Mutating a minibinder against a SnoaL-like domain-containing protein

Our target was a SnoaL-like domain-containing protein from Streptomycetaceae, with this sequence: MSRTPQQIFESYVHAGALTRNAAALAEQFTEDGVFELPLMPPGAALPRRMVGREEIRDAMAAYYERQAKDQRAPNLEKSGFVLHTTADPDVFIAEIDTVFDGDGDGEGGAADEGGSGGRDVTVSLVQIFRIRDGKIARLRDYFAPELTG

The starting design was this 74-residue minibinder: DRARRAAILAAIASPEAREQLRRNYPPEAVEEAYDVVEGIKDPDDLDVRASPFGSFTYVQFRVNGRWYVFRLER

A model of the two together, with the target as the first chain:
């Protein structure tokens, strides 16, 4: 039985954004899979294109290692995704809203021990998946880096 | 409520959660986090949440300035 778009996306997001396991993330791709980030500027933390599992694993591992010291986890109660199928059964699209709590507690808004009381930040992105043999053959991740602001 | 937070704390303390976290986070940080978790007597003293996300429930908790995430096996 082939995996559904939801199963593929959930395995991908679990391995990547939620647990930051670069080896497991690379395994979600075909051996020759391509991971692209078309909006990445030169010199950004990730390259615009990674070809094959080894490049994906190595680049994502380096990226996650750089984030480990100060990385905030997304607030999963407030975050979500919507999957869209297309006329091509091998292609689906994910619309993703990732919410990070504001400074301090984040929930409820009130700071308890000198937090700033900042508002939540929502990062919205679109990902286009092409599937082959139940694995990701190509992912175009339209993540907008901070430099585009 | 307090009962739900106690259940979440119990899930965090499980060997399965600890094993998941050892795979996904620096081992020394995980061991330090569990030193703190094992000392928690009041469930309200730990930042925790359990959230459905897609087809699964995820548990998030914050210790030593770092958020940890693991998935409940169902």
């Amino acid at each position: 039985m082939s995996r559904t778009p939801q199963q593929i996306f959930e395995s991908y997001v679990h391995a990547g954004a939620l647990t930051r396991n670069a080896a497991a993330l690379a395994e979600q791709f075909t051996e020759d899979g391509v991971f692209e980030l078309p909006l990445m500027p030169p010199g950004a933390a990730l390259p615009r294109r990674m070809v094959g599992r080894e490049e994906i694993r190595d680049a994502m591992a380096a990226y996650y290692e750089r984030q480990a010291k100060d990385q905030r986890a997304p607030n999963l109660e407030k975050s979500g995704f919507v999957l869209h199928t297309t006329a091509d059964p091998d292609v689906f699209i994910a619309e993703i809203d990732t919410v990070f709590d504001g400074d301090g507690d984040g929930e409820g808004g009130a700071a308890d021990e000198g937090g700033s009381g900042g508002r939540d930040v929502t990062v919205s992105l679109v990902q286009i998946f092409r599937i082959r043999d139940g694995k990701i053959a190509r992912l175009r991740d339209y993540f907008a880096p901070e430099l585009t602001g | 409520d307090r009962a739900r937070r106690a259940a979440i704390l119990a899930a965090i303390a499980s060997p399965e959660a600890r094993e998941q976290l050892r795979r996904n986070y620096p081992p020394e940080a995980v061991e330090e986090a569990y030193d703190v978790v094992e000392g928690i007597k009041d469930p309200d003293d730990l930042d925790v949440r359990a959230s459905p996300f897609g087809s699964f429930t995820y548990v998030q908790f914050r210790v030593n300035g770092r958020w940890y995430v693991f998935r409940l096996e169902r």

The site on the target had a largely helical side, with Glu10, His14, Leu18, Thr19 and the loop residue Asn21. Its other side was a loop running from Ala73 to Ser79, together with Phe81 on a strand and Asp101 on a separate loop. The binder met this surface with three strands, a loop and its second helix.

Every complex here was modelled, so the contacts and binding outcomes are predictions rather than measurements. In each round, a script made a mutation in the best design so far, which we will call the working design.

Round 1. We began with G54S, in a binder loop where Gly54 only grazed the target's Glu10 and Phe81. According to the prediction, the variant bound far worse than the working design, and it was dropped. It could not be placed reliably on the target, so there were no new contacts to read. Glycine allows backbone angles that other residues resist, and this loop may have needed them.

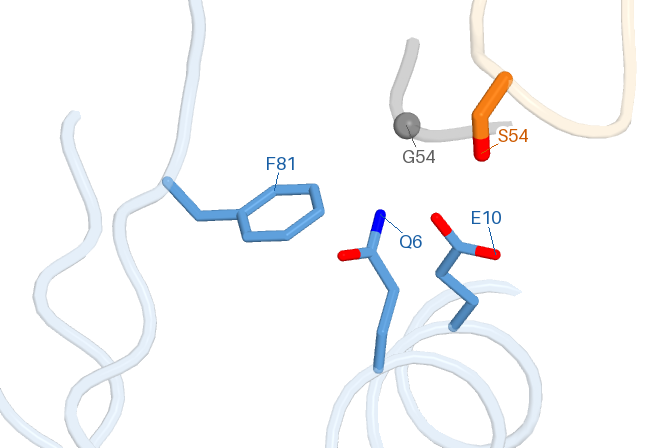
G54S laid onto the earlier design's pose, with the old residue gray, the new side chain orange and the target's Gln6, Glu10 and Phe81 blue. Throughout, dashed lines are the polar contacts of just the one model drawn; the text follows the consensus of the predictions, so the two can differ.

Round 2. F56K changed Phe56, on the binder's second strand, which brushed the target's Glu10. In short, predicted binding stayed about level, and phenylalanine remained. Lys56 brushed Glu10 just as lightly, forming no salt bridge despite the opposite charges, while the binder's Arg49 gained contact with the target's Glu77. Position 56 was probably too peripheral to matter much.

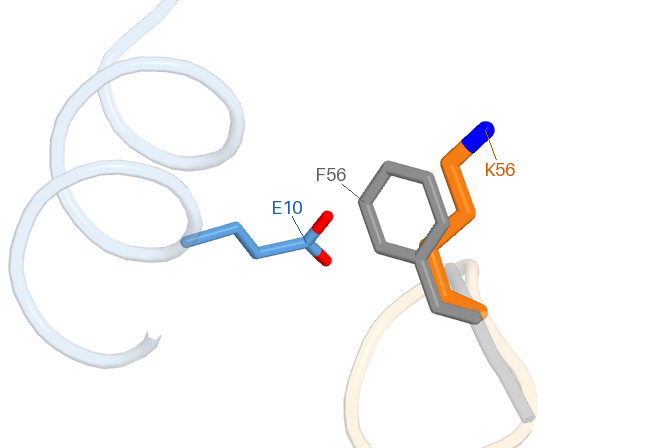
F56K with the target's Glu10.

Round 3. R71E reversed the charge of Arg71, on the binder's third strand, which rested against the target's His14. Here predicted binding suffered, and the mutation was set aside. Glu71 kept that contact and even added a hydrogen bond to His14, so the contacts did not explain the loss. One possibility was repulsion from the target's Glu10, a helical turn from His14.

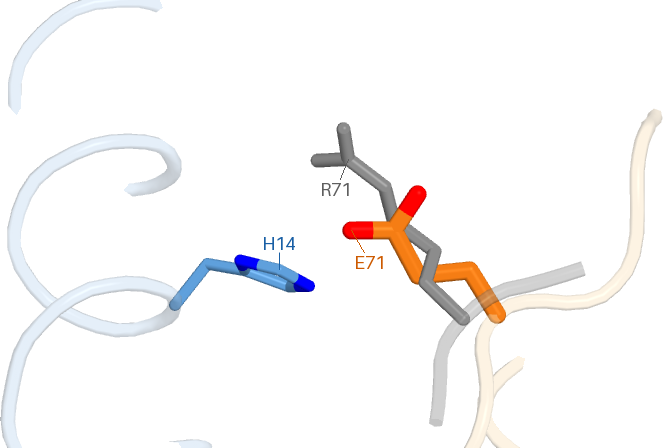
R71E with the target's His14.

Round 4. F56Y added a hydroxyl to the binder's Phe56, with its faint contact to the target's Glu10. The prediction put this variant about even with the working design, which stayed unchanged. Tyr56 leaned more fully on Glu10 and the binder's Phe53 reached the target's Gly80, but the binder's Tyr58 lost its hydrogen bond to the target's His14. Gains and loss may have cancelled.

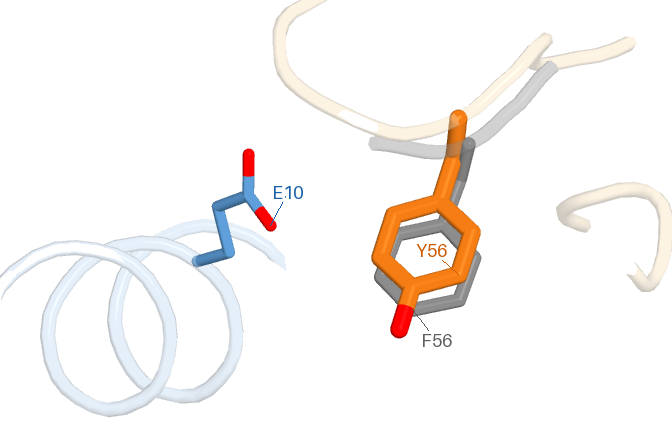
F56Y with the target's Glu10.

Round 5. R71H replaced the binder's Arg71, which lay against the target's His14. The computed effect on binding was essentially none, so arginine stayed. His71 also lay against His14, and the backbone of the binder's Arg66 gained a hydrogen bond to the target's Gln71. Taken with R71E, this suggested that the position tolerated a largely neutral residue more readily than an acidic one.

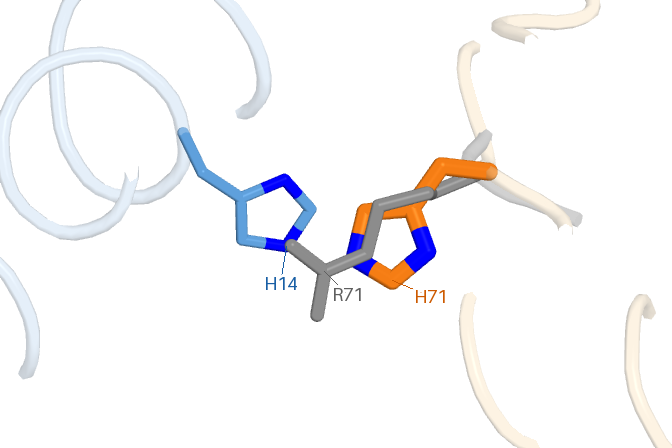
R71H with the target's His14.

Round 6. Y25E changed Tyr25, a binder loop residue that just reached the target's Leu18. With this mutation, predicted binding improved, and it joined the working design. Glu25 made no lasting contact with the target, so the contacts left the gain unexplained. Perhaps a charged side chain suited a solvent-facing spot better than an underused aromatic ring.

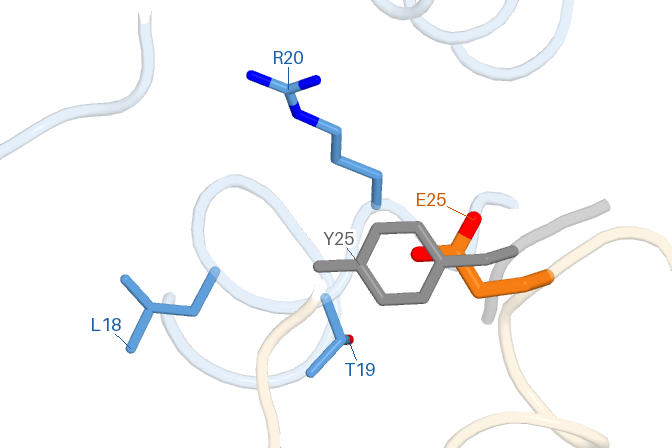
Y25E with the target's Leu18, Thr19 and Arg20.

Round 7. Y58F removed the hydroxyl from Tyr58, on the binder's second strand, which hydrogen-bonded to the target's His14 and nestled against His14, Leu18 and Leu76. The variant was predicted to bind far worse and was discarded. No trustworthy arrangement of the complex emerged. Since the ring was retained, the likeliest cause was the missing hydrogen bond, although round 4 had lost that bond at little apparent cost.

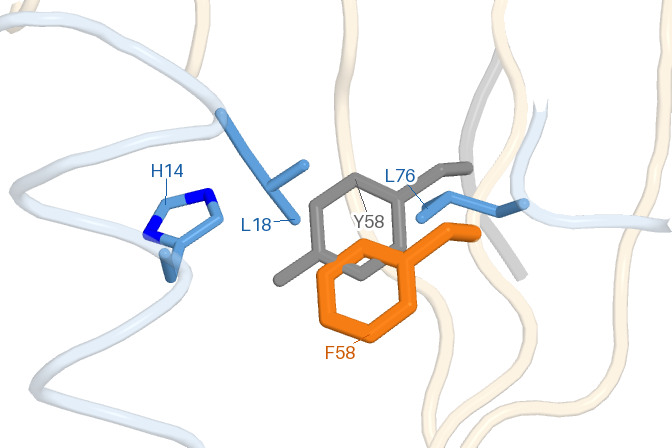
Y58F with the target's His14, Leu18 and Leu76.

Round 8. Q60M changed Gln60, on the same binder strand, which hydrogen-bonded to the backbone of the target's Pro74 and touched Leu76. The direction of predicted binding was downward, and glutamine stayed. Met60 touched the target's Ala73, Pro74 and Leu76 without that bond. The binder's Arg49, Ser51 and Phe53 also each lost an interaction. The exposed backbone of this target loop seemed to prefer a polar partner.

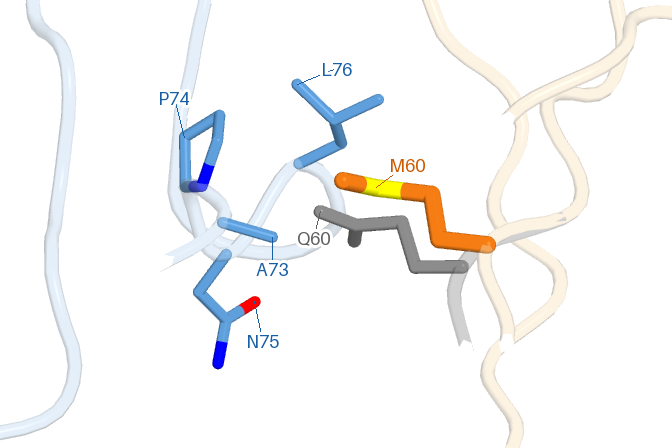
Q60M with the target's Ala73, Pro74, Asn75 and Leu76.

Round 9. G54F put a ring on the binder's Gly54, which had skimmed the target's Glu10 and Phe81. As for binding, the prediction was a decline, and glycine was retained. Phe54 spread across the target's Gln6, Phe9, Glu10, Val13 and Phe81. Further off, the binder's Glu25 gained a salt bridge to the target's Arg20, but the binder's Arg23 and Asn24 lost their hydrogen bonds to the target's Asn21. Replacing glycine may again have strained the loop, with the ring's packing offering partial compensation that serine could not.

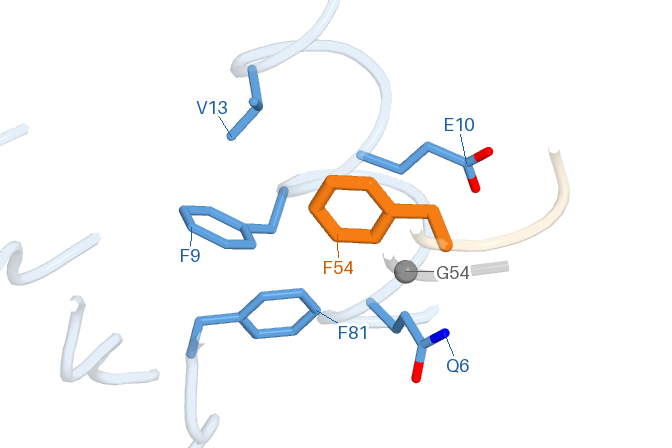
G54F with the target's Gln6, Phe9, Glu10, Val13 and Phe81.

Round 10. Y58L substituted leucine for the binder's Tyr58, which hydrogen-bonded to the target's His14 and lay against Leu18 and Leu76. By the prediction, the variant bound far more weakly, and it went no further. Its position on the target was too uncertain to interpret. With phenylalanine faring similarly, hydrophobic character alone appeared insufficient here.

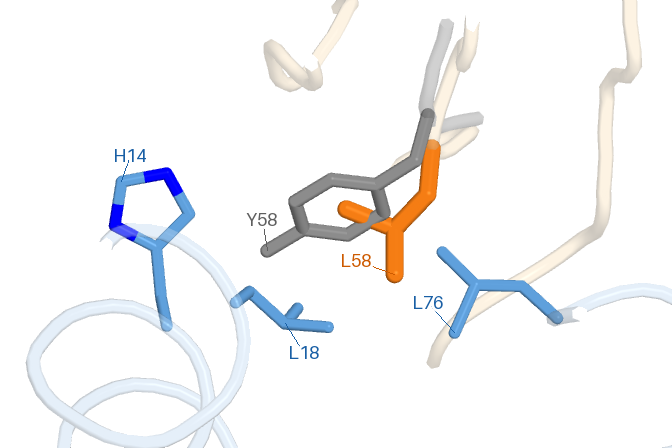
Y58L with the target's His14, Leu18 and Leu76.

Round 11. N24L changed Asn24, in the binder's second helix, which touched the target's Thr19 and hydrogen-bonded to Asn21. In brief, computed binding went down, and asparagine stayed. Leu24 still touched Thr19, but its side chain could not hydrogen-bond, and the backbone bond from the binder's Arg23 to the target's Asn21 disappeared too. The small amide probably held this polar patch together.

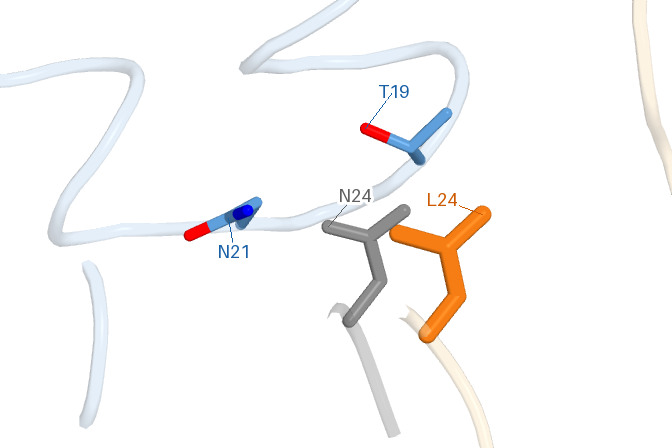
N24L with the target's Thr19 and Asn21.

Round 12. V69I lengthened Val69, on the binder's third strand, which sat against the target's Thr19. In this case modelled binding improved, and the mutation was carried forward. Ile69 reached the target's Leu18 as well as Thr19, although the binder's Ser51 lost a hydrogen bond to the backbone of the target's Glu77. The extra carbon plausibly filled hydrophobic space beside Leu18 while keeping the branched shape that suits a strand.

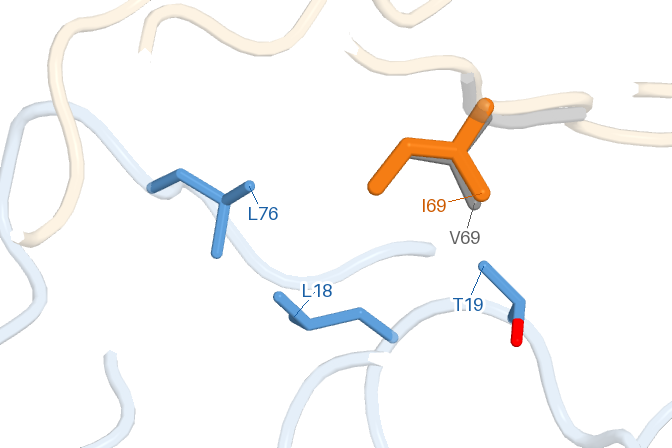
V69I with the target's Leu18, Thr19 and Leu76.

Round 13. Y58F came up again, now alongside Ile69, with the binder's Tyr58 still bonded to the target's His14 and touching Leu18 and Leu76. The prediction had it binding far worse than the working design, so tyrosine remained. Once more, no dependable complex emerged. Added packing at Leu18 apparently could not make up for the hydroxyl.

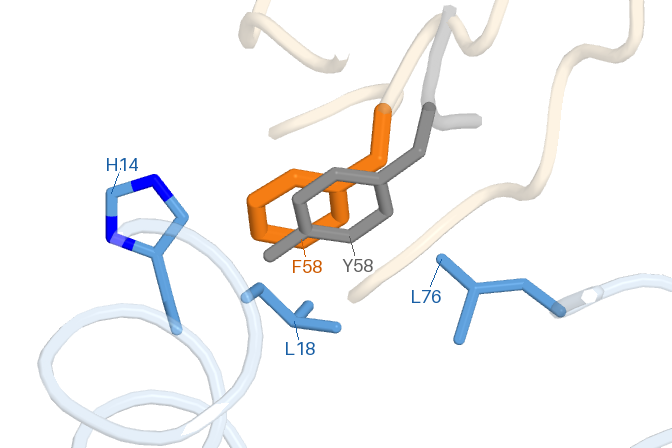
Y58F in round 13, with the target's His14, Leu18 and Leu76.

Round 14. R49M changed Arg49, on the binder's first strand, which formed a salt bridge with the target's Asp101 and a hydrogen bond to the backbone of Pro74. The upshot was a steep fall in predicted binding, and the mutation was dropped. Met49 merely grazed the target's Asn75 and Glu77, and the binder's Ile69 lost touch with the target's Thr19. Methionine was long but uncharged, so losing both polar anchors was the likely cause.

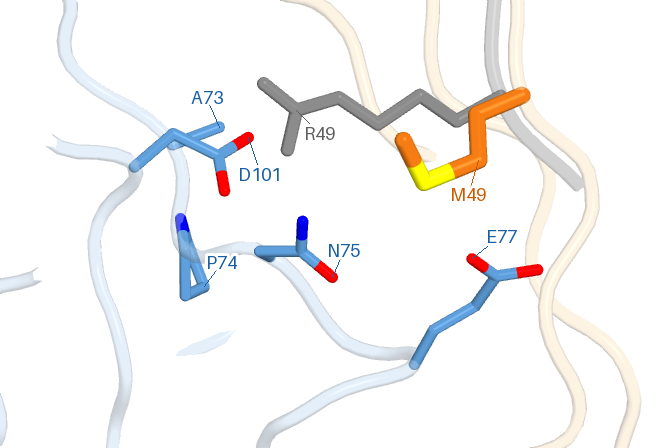
R49M with the target's Ala73, Pro74, Asn75, Glu77 and Asp101.

Round 15. T57L changed Thr57, on the binder's second strand, which had no persistent contact with the target. For this mutation, predicted binding improved, and it entered the working design. Leu57 had no such contact either, so the interface offered no explanation. Side chains alternate faces along a strand, so leucine may have pointed away from the target and steadied the binder's own core behind Tyr58.

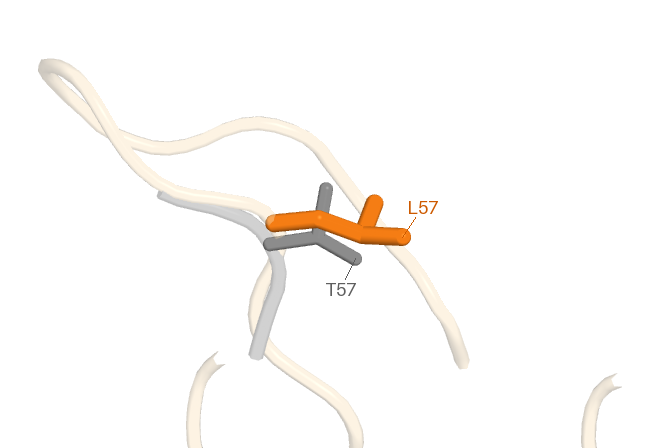
T57L, with no target residue close enough to be drawn.

Round 16. N24Y enlarged the binder's Asn24, the partner of the target's Thr19 and Asn21. As modelled, the variant bound far worse, and it was not kept. Tyr24 touched the target's His14, Ala15, Thr19, Asn21 and Ala24, and bonded to Asn21 through its own backbone. The binder's Arg71 gained hydrogen bonds too. However, the binder's Arg23 and Tyr58 lost their bonds to the target's Asn21 and His14, respectively, and the binder's Phe53 came off the target's Leu18. The bulky ring probably won its contacts by displacing more useful ones.

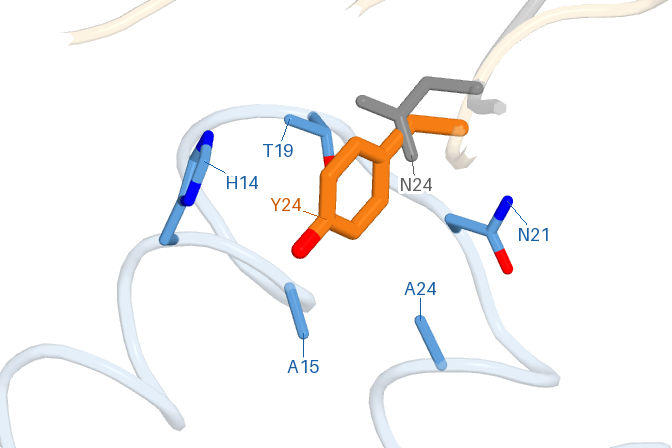
N24Y with the target's His14, Ala15, Thr19, Asn21 and Ala24.

Round 17. V63K put a charge at Val63, on the binder's second strand, which made no sustained contact with the target. In sum, predicted binding moved sharply downward, and valine stayed. Lys63 likewise found no steady partner on the target. The binder's Glu25 gained a hydrogen bond to the target's His14, but the binder's Arg23 and Asn24 lost their hold on the target's Thr19 and Asn21 patch. Lysine may have disturbed the binder's fold and shifted its second helix.

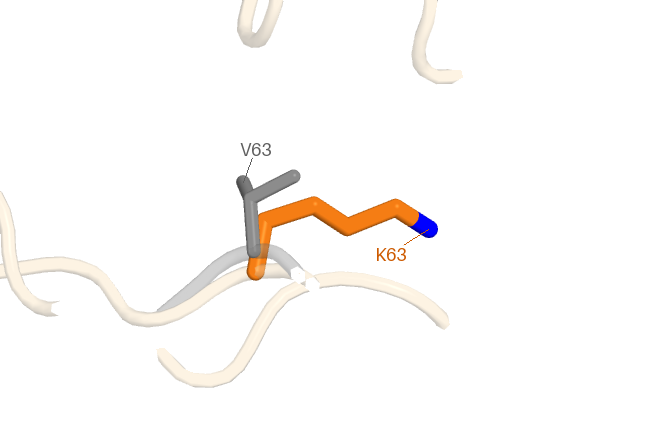
V63K, with no target residue close enough to be drawn.

The best design overall was therefore Y25E+T57L+V69I. It was predicted to bind far better than the starting design, with a confidently modelled interface, and this was its sequence: DRARRAAILAAIASPEAREQLRRNEPPEAVEEAYDVVEGIKDPDDLDVRASPFGSFLYVQFRVNGRWYIFRLER

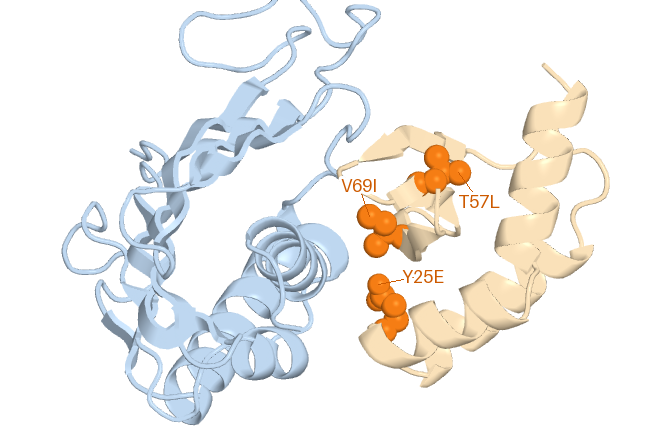
The whole final complex, with the target pale blue, the binder pale orange and the side chains changed by Y25E+T57L+V69I as orange spheres.

So what did this target want from a binder? At the centre, the predictions favored tyrosine at binder position 58, with a hydroxyl for the target's His14 and a ring for Leu18 and Leu76. Around it, they favored arginine at 49 for the target's Asp101, glutamine at 60 for the backbone of Pro74, asparagine at 24 for Asn21, and isoleucine at 69 for Leu18 and Thr19. The binder's Ser51, Phe53, Ser55 and Trp67 also lined the interface, but were never varied.

In the binder's supporting positions, the predictions favored glycine at 54, glutamate at 25 and hydrophobic residues at 57 and 63, while 56 was tolerant and 71 accepted histidine. They argued against an acid at 71, a lysine at 63, bulk at 24, a side chain at 54, and trading polar anchors for hydrophobic residues, even where the replacement touched more of the target.